A phenylalanine on one loop of the target, a MmcQ/YjbR family DNA-binding protein from Bacteroidota, was the most distinctive residue of this site: both variable domains of the starting antibody Fv converged on it. Around it lay more phenylalanines, several aliphatic side chains and a few lysines.

Target sequence: MDIEKFRLFCLSLPDTDEGMPFQGFFLNSRSILVFYVHSKMFCLLDIDNFESCTIKCHTDKIEELKDKYLAVANPFNLSKKHWISVGFDKDLSDEKILKLVEDSYELVKKNPKKN

Starting Fv: VH: EVQLVESGGGLVQPGGSLRLSCAASGFTFSNYTMNWVRQAPGKGLEWVGEIPPYALDYTTHYAESVKGRFTISRDDSKNSLYLQMNSLKTEDTAVYYCARIFGFGSLPTDPNDIVEPWGQGTTVTVSS VL: DIVMTQTPLSLSVTPGQPASISCKSSQSLRVFFGSIFLNWVLQKPGQSPQRLIYEVSNRDSGVPDRFSGSGSGTDFTLKISRVEAEDVGVYYCMQHDDLVTFGQGTKLEIK

Structure prediction before any mutation:
Amino acid sequence: MDIEKFRLFCLSLPDTDEGMPFQGFFLNSRSILVFYVHSKMFCLLDIDNFESCTIKCHTDKIEELKDKYLAVANPFNLSKKHWISVGFDKDLSDEKILKLVEDSYELVKKNPKKN
Amino acid sequence: EVQLVESGGGLVQPGGSLRLSCAASGFTFSNYTMNWVRQAPGKGLEWVGEIPPYALDYTTHYAESVKGRFTISRDDSKNSLYLQMNSLKTEDTAVYYCARIFGFGSLPTDPNDIVEPWGQGTTVTVSS
Amino acid sequence: DIVMTQTPLSLSVTPGQPASISCKSSQSLRVFFGSIFLNWVLQKPGQSPQRLIYEVSNRDSGVPDRFSGSGSGTDFTLKISRVEAEDVGVYYCMQHDDLVTFGQGTKLEIK
């Protein structure tokens, strides 16, 4: 997976934005690039160690994907009931990974504000 | 300075309901995941649940011991965190703290804001 | 859920002597951005909890250098090089890698 190709794909989706909300906050000052739709996160990407992305996923599909693919794992510090980590250059093609990213975007876009 | 102040504790019968509030000041409340933590008399700390910011769709998570009975909510316009407690049990008797525990569920705007404040606590007593 | 197990649960120490508290997690805590989300929290008698150590080994502002934290994987340690009377209270390890869980607490008392 090429990092600039991945970034441009996320930004090609309608009403999206990017940011680095954690820059300078952690002890090691590493950068996470976060992609938003309508100010909600749909993808997180470590640009200093470009090995995986973290995306939202339907709860009902998470265990199936984790069982089927080595590339799919629990997310770091986010809800494992709603998010997955997807490893690059493993048993998922780049095209399949980008489809999962698009599915995350659609899922986040459809969820209205809760109180 | 960063402050968290809990209120709403009291005496309630088993099966009853109570709503706790936490007033926040001194930081951009809307950017942070907020937590409830409790401590039963003479016992250790127990995490109750969390509510992340809007960027994570306010998607709450709860400890198994309270799931289905407790609901966490927030009002970012009032810098306030809430805990609605229903179907209360005697084992819910505790001091309840609100706390800011940092992680990727928070969107800090000030890299020098590394404080993880705890409130003073509010006491809930569930007994007949 | 990640279970955090502390040993000992109670510790009685002569002033000026060292103390050591062990915390073990039920699964390895992950390294992310060179950080492990494990904290040590102190609750002094009659007070609210306060963070003492964050990300394994980093002292909060105002915490004396006689406190040190270390560890990785599943094994973490808090050490006090010379215990003082003000150090009495209950010490909790806490992970926030996957949700939040606390150890059972270690009560430190002066002998």

Nothing here was measured: the structures were predicted, and every effect on binding was a computational judgment of the modelled interface. Numbering runs sequentially along each chain. Antibody residues are marked VH or VL, and residues without that mark belong to the target.

## Design 1: VH Y54E/VL D97Y

Our model estimated that VH Y54E/VL D97Y greatly diminished binding. In the starting design, VH Y54 of CDR-H2 rested against target S39, K40 and K113, while VL D97 of CDR-L3 touched F76 and shared a backbone hydrogen bond with N77. After the swaps, the antibody could not be placed reliably on the target, so there were no new contacts to interpret. Losing one ring, adding another, or both could have been responsible. The start remained the current lead.

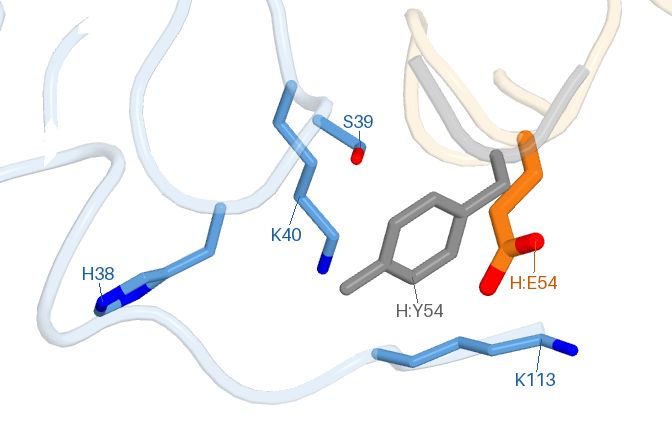
VH Y54E is shown near target H38, S39, K40 and K113, with the old side chain gray, the new one orange and the target's residues blue. Dashes in these pictures mark polar contacts in a single prediction; the text goes by what most predictions agree on, which may be fewer bonds.

## Design 2: VL F32L/E55S

There was reason to expect that VL F32L/E55S made binding neither stronger nor weaker. In CDR-L1, VL F32 had reached target I32 and F76, and the smaller leucine kept only F76. In CDR-L2, VL E55 had merely grazed F26 and L27, and serine made no lasting contact. The lost contacts seemed to matter little, and neither swap was kept.

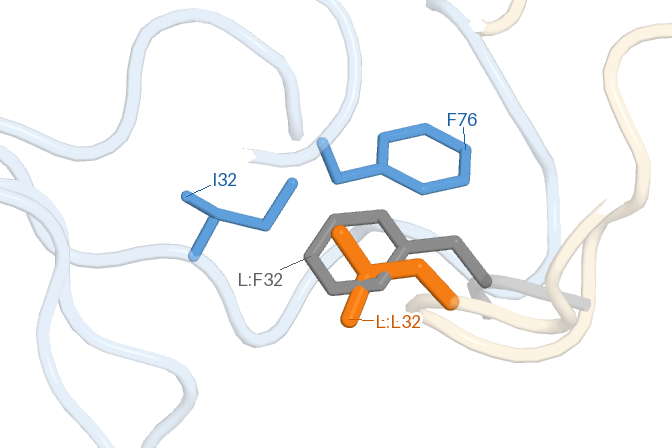
VL F32L is shown beside target I32 and F76.

## Design 3: VH G105Y

Predicted binding after VH G105Y was weaker. The CDR-H3 glycine had only brushed target L78, whereas tyrosine packed against it. Elsewhere, VH D57 lost its salt bridge to K56. Glycine permits backbone shapes that other residues resist, so the added packing may have come at the price of a strained loop. The swap was dropped.

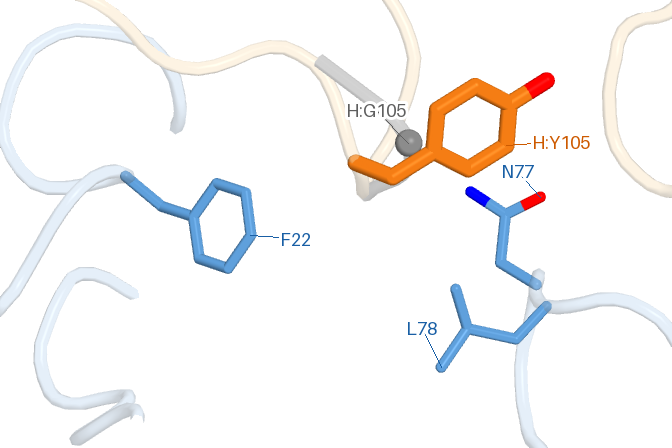
VH G105Y is shown with target F22, N77 and L78.

## Design 4: VH Y58S/F104W

Applied to the current lead, VH Y58S/F104W strongly disfavored binding in the model. VH Y58 of CDR-H2 had hardly reached target K114. By contrast, VH F104 of CDR-H3 had sat among F22, F26, I32, F76 and N77, with a backbone hydrogen bond to N77. The variant had no dependable bound structure. Crowding by the larger tryptophan was a plausible cause, although the paired swaps left this unproven. Both were discarded.

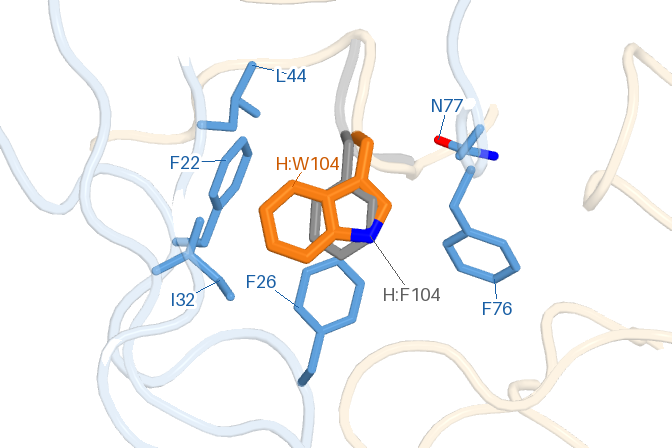
VH F104W is shown among target F22, F26, I32, L44, F76 and N77.

## Design 5: VH S106D

The sequence containing VH S106D was predicted to bind the target more tightly. Serine at this CDR-H3 position had skimmed target F22, and aspartate lay just as lightly against P21 and F22, so the contacts did not explain the gain. The salt bridge from VH D57 to K56 vanished here too, suggesting that it was dispensable. This design became the current lead.

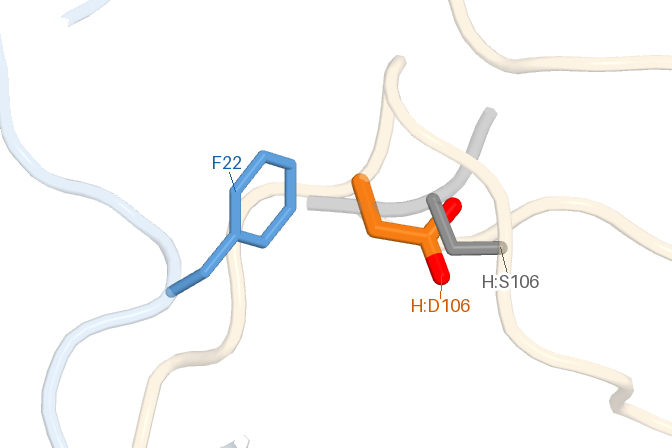
VH S106D is shown next to target F22.

## Design 6: VH D57T

Our model estimated that VH D57T diminished binding. The CDR-H2 aspartate had both packed against target K40 and formed a salt bridge with it. Threonine touched K40 and K113 but had no charge to offer either lysine. This edge of the site therefore appeared to value charge pairing over simple contact, and the aspartate stayed.

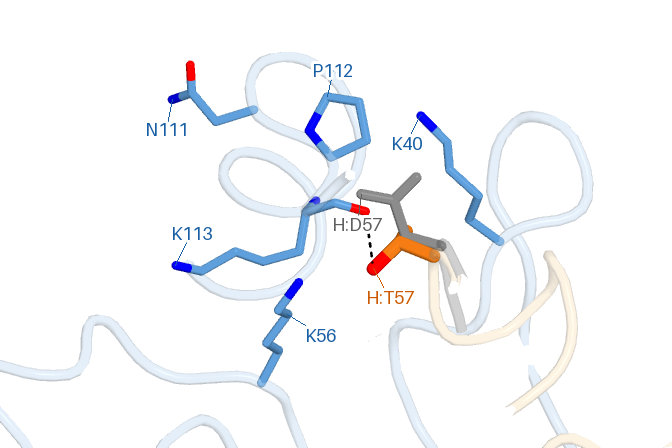
VH D57T is shown with target K40, K56, N111, P112 and K113.

## Design 7: VH P108Q

VH P108Q was expected to leave binding about where it was. In the current lead, this CDR-H3 proline lay against target P21 and F22. Glutamine instead packed against G24 and F25 and hydrogen-bonded to the backbones of P21 and G24, while VH L107 gained contact with P21. Polar groups must give up water to form such bonds, which may explain why the exchange came out even. Proline was retained.

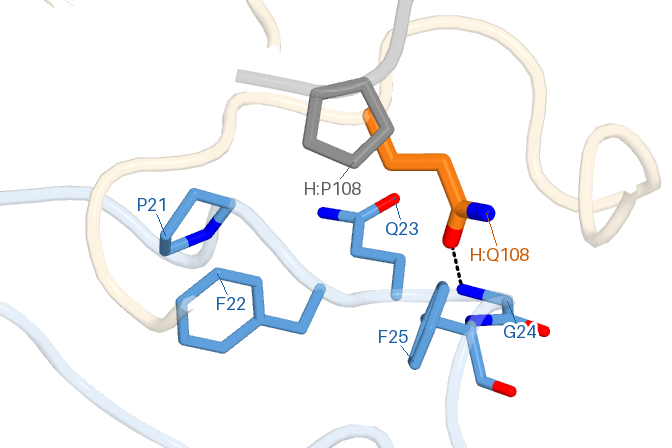
VH P108Q is shown along the target stretch from P21 to F25.

## Design 8: VH F104N

Computed binding after VH F104N was weaker. In the current lead, the phenylalanine contacted target F22, F26, F76, N77 and L78. Asparagine hydrogen-bonded to the backbones of F76 and N77 but packed only against N77 and L78. Nearby, VH P108 lost F22 and VH I114 lost F25, although VH P111 gained G24. The polar bonds apparently could not replace hydrophobic burial among the aromatic rings, and the swap was set aside.

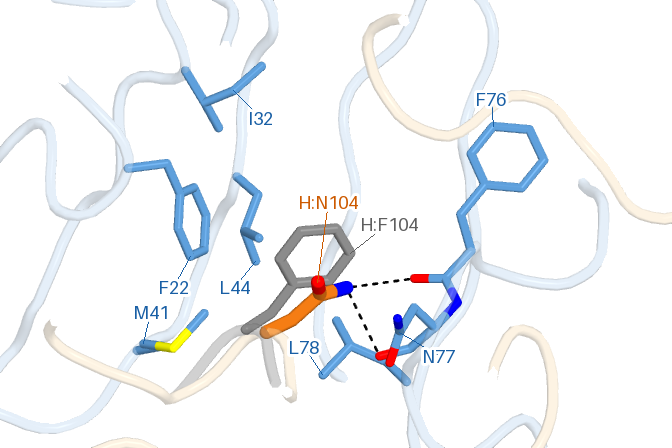
VH F104N is shown among target F22, I32, M41, L44, F76, N77 and L78.

## Design 9: VH L56M

Applied to the current lead, VH L56M sharply reduced predicted binding. Leucine at this CDR-H2 position nestled against target M41, L78 and W83, and methionine touched the same residues, so the contacts alone did not account for the loss. Perhaps branched leucine fitted the patch better than the longer, more flexible methionine. Leucine stayed.

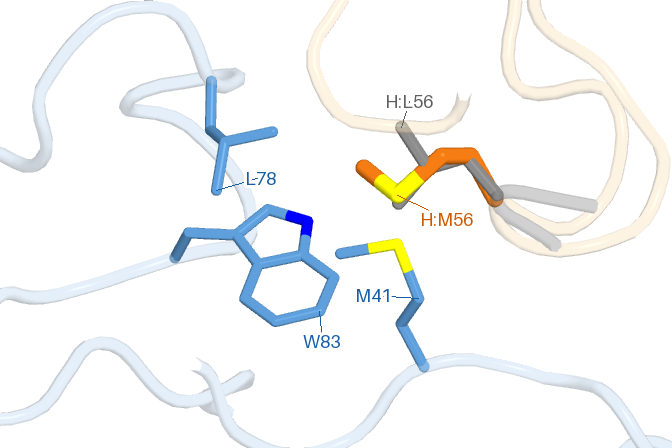
VH L56M is shown against target M41, L78 and W83.

## Design 10: VH Y58F

The sequence containing VH Y58F bound with essentially unchanged tightness in the model. The tyrosine had no persistent target contact in the current lead, and phenylalanine reached the terminal N115. VH Y54 gained a hydrogen bond to the H38 backbone, while VL F37 lost F26. The hydroxyl seemed unimportant at this peripheral position, and the swap was not carried forward.

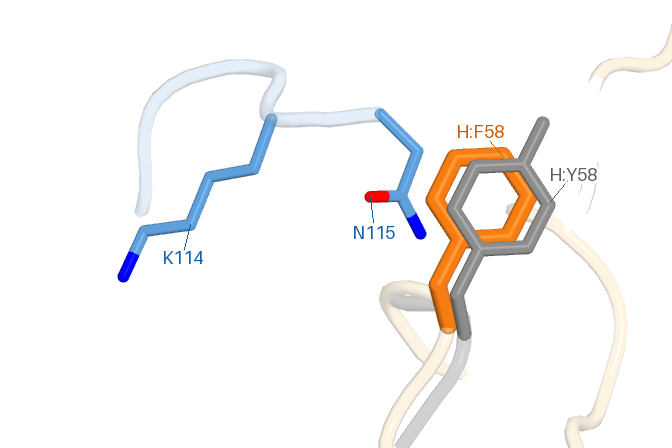
VH Y58F is shown near target K114 and N115.

## Design 11: VL F33R/F37M

Our model estimated that VL F33R/F37M weakened binding. In CDR-L1, VL F33 had covered target R30, I32, L44, L45 and D46. Arginine formed salt bridges with D46 and D48 and a backbone hydrogen bond to N28, but left the aliphatic residues behind. VL F37 had touched F26 and F76, whereas methionine touched F76 and N77.

VL D97 also lost its backbone bond to N77, despite gains elsewhere that included a hydrogen bond from VH D57 to N111. The new polar contacts probably failed to repay these losses, though neither swap could be blamed alone. The current lead stood.

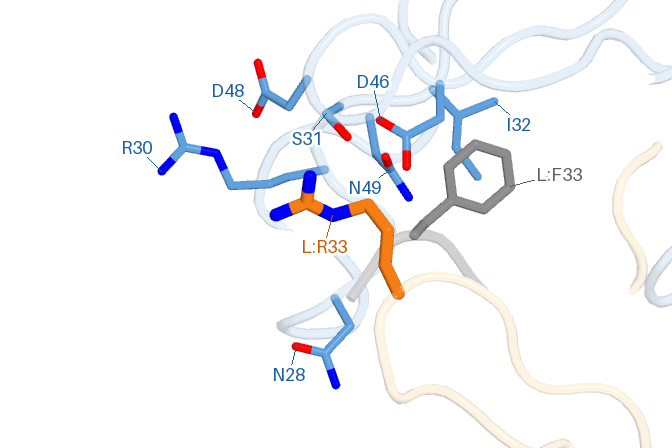
VL F33R is shown with target residues including N28, R30, I32, D46 and D48.

## Design 12: VL R30Y

There was reason to expect that VL R30Y left binding much the same. The CDR-L1 arginine had leaned on target F76 and hydrogen-bonded to the backbones of N74 and P75. Tyrosine kept only the F76 contact, and VL F37 lost F26. Those hydrogen bonds may have contributed little, or the new ring may have compensated for them. Arginine was retained.

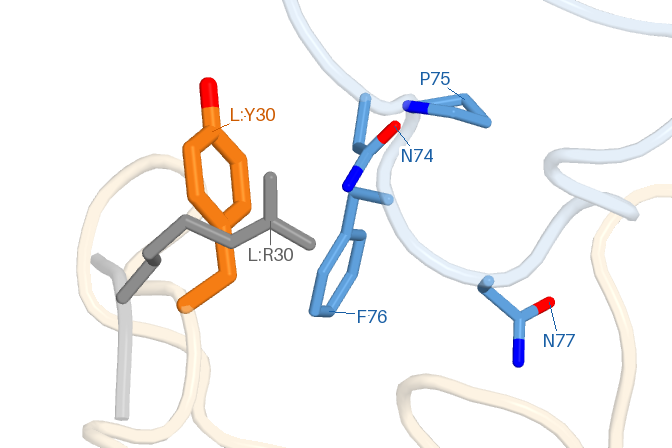
VL R30Y is shown beside target N74, P75, F76 and N77.

## Design 13: VH F104L

Predicted binding after VH F104L was stronger. Leucine kept the phenylalanine's contacts with target F22, F76, N77 and L78, exchanged F26 for L44, and made a backbone hydrogen bond to N77 that the current lead lacked. Read alongside the asparagine result, this suggested that the pocket needed a hydrophobic side chain but accommodated a compact one better. The swap joined VH S106D in the current lead.

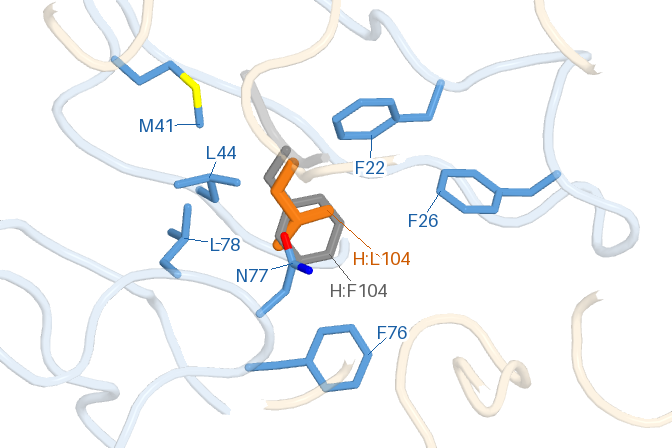
VH F104L is shown among target F22, F26, M41, L44, F76, N77 and L78.

## Design 14: VH D113A/VL D97E

Applied to the current lead, VH D113A/VL D97E favored binding in the model. VH D113 of CDR-H3 had scarcely met target F25, whereas alanine settled against the ring. VL E97 preserved the aspartate's contact with F76 and its backbone bond to N77. Elsewhere, VL D98 gained packing against K80, and VH P108 lost P21. Removing a charge beside F25 may have helped, as may an adjustment of CDR-L3, but the effects were not separated. Both swaps were kept.

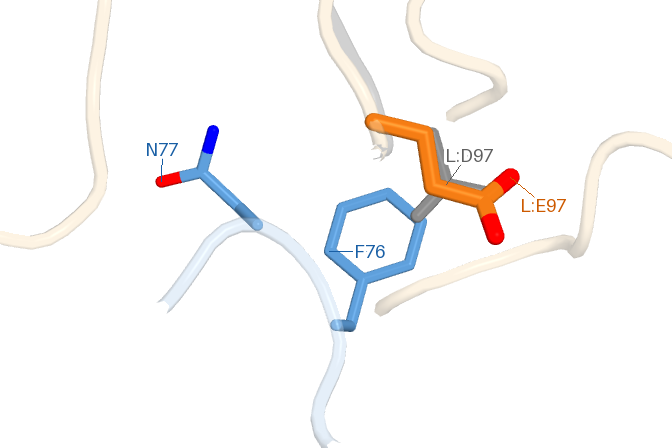
VL D97E is shown beside target F76 and N77.

## The final design and the target's preferences

Design 14 was the best overall. It carried VH F104L/S106D/D113A and VL D97E, had a confidently modelled interface, and was predicted to bind far better than the start.

Final Fv: VH: EVQLVESGGGLVQPGGSLRLSCAASGFTFSNYTMNWVRQAPGKGLEWVGEIPPYALDYTTHYAESVKGRFTISRDDSKNSLYLQMNSLKTEDTAVYYCARIFGLGDLPTDPNAIVEPWGQGTTVTVSS VL: DIVMTQTPLSLSVTPGQPASISCKSSQSLRVFFGSIFLNWVLQKPGQSPQRLIYEVSNRDSGVPDRFSGSGSGTDFTLKISRVEAEDVGVYYCMQHEDLVTFGQGTKLEIK

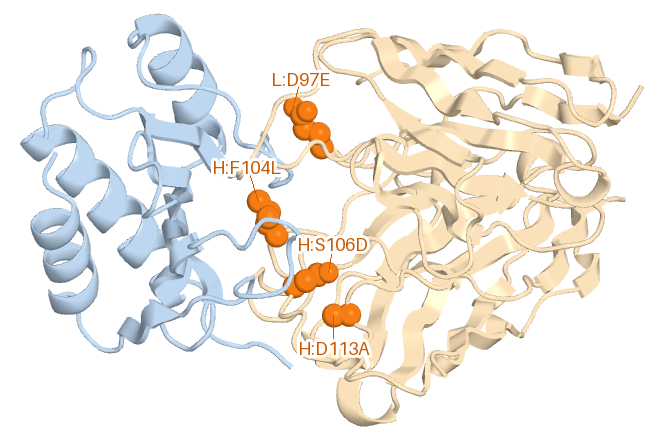
The whole final complex is shown with the target pale blue, the binder pale orange and the side chains that differ from the start as orange spheres.

The predictions favored closely fitted hydrophobic side chains at the core: leucine at VH 56 against target M41, L78 and W83, and leucine at VH 104 among F22, L44, F76 and L78. Phenylalanines at VL 33 and VL 37 were preferred to the arginine and methionine tried together. In the final model, backbone hydrogen bonds tied VH 104, VL 96 and VL 97 to N77, and VH 55 to M41.

Around that core, the predictions favored aspartate at VH 57 to pair with target K40, and at VH 106 for reasons the contacts did not reveal. Alanine at VH 113 and glutamate at VL 97 were supported only as a pair. VH 58, VH 108, VL 30, VL 32 and VL 55 each tolerated a substitution without benefit.

The swaps to avoid, by these predictions, were methionine at VH 56, loss of the charge at VH 57, a small polar residue at VH 104 and a bulky ring in place of VH G105. VH Y54E/VL D97Y and VH Y58S/F104W were strongly disfavored as combinations. Throughout, the modelled site appeared to reward hydrophobic fit and a well-placed charge more than additional hydrogen bonds.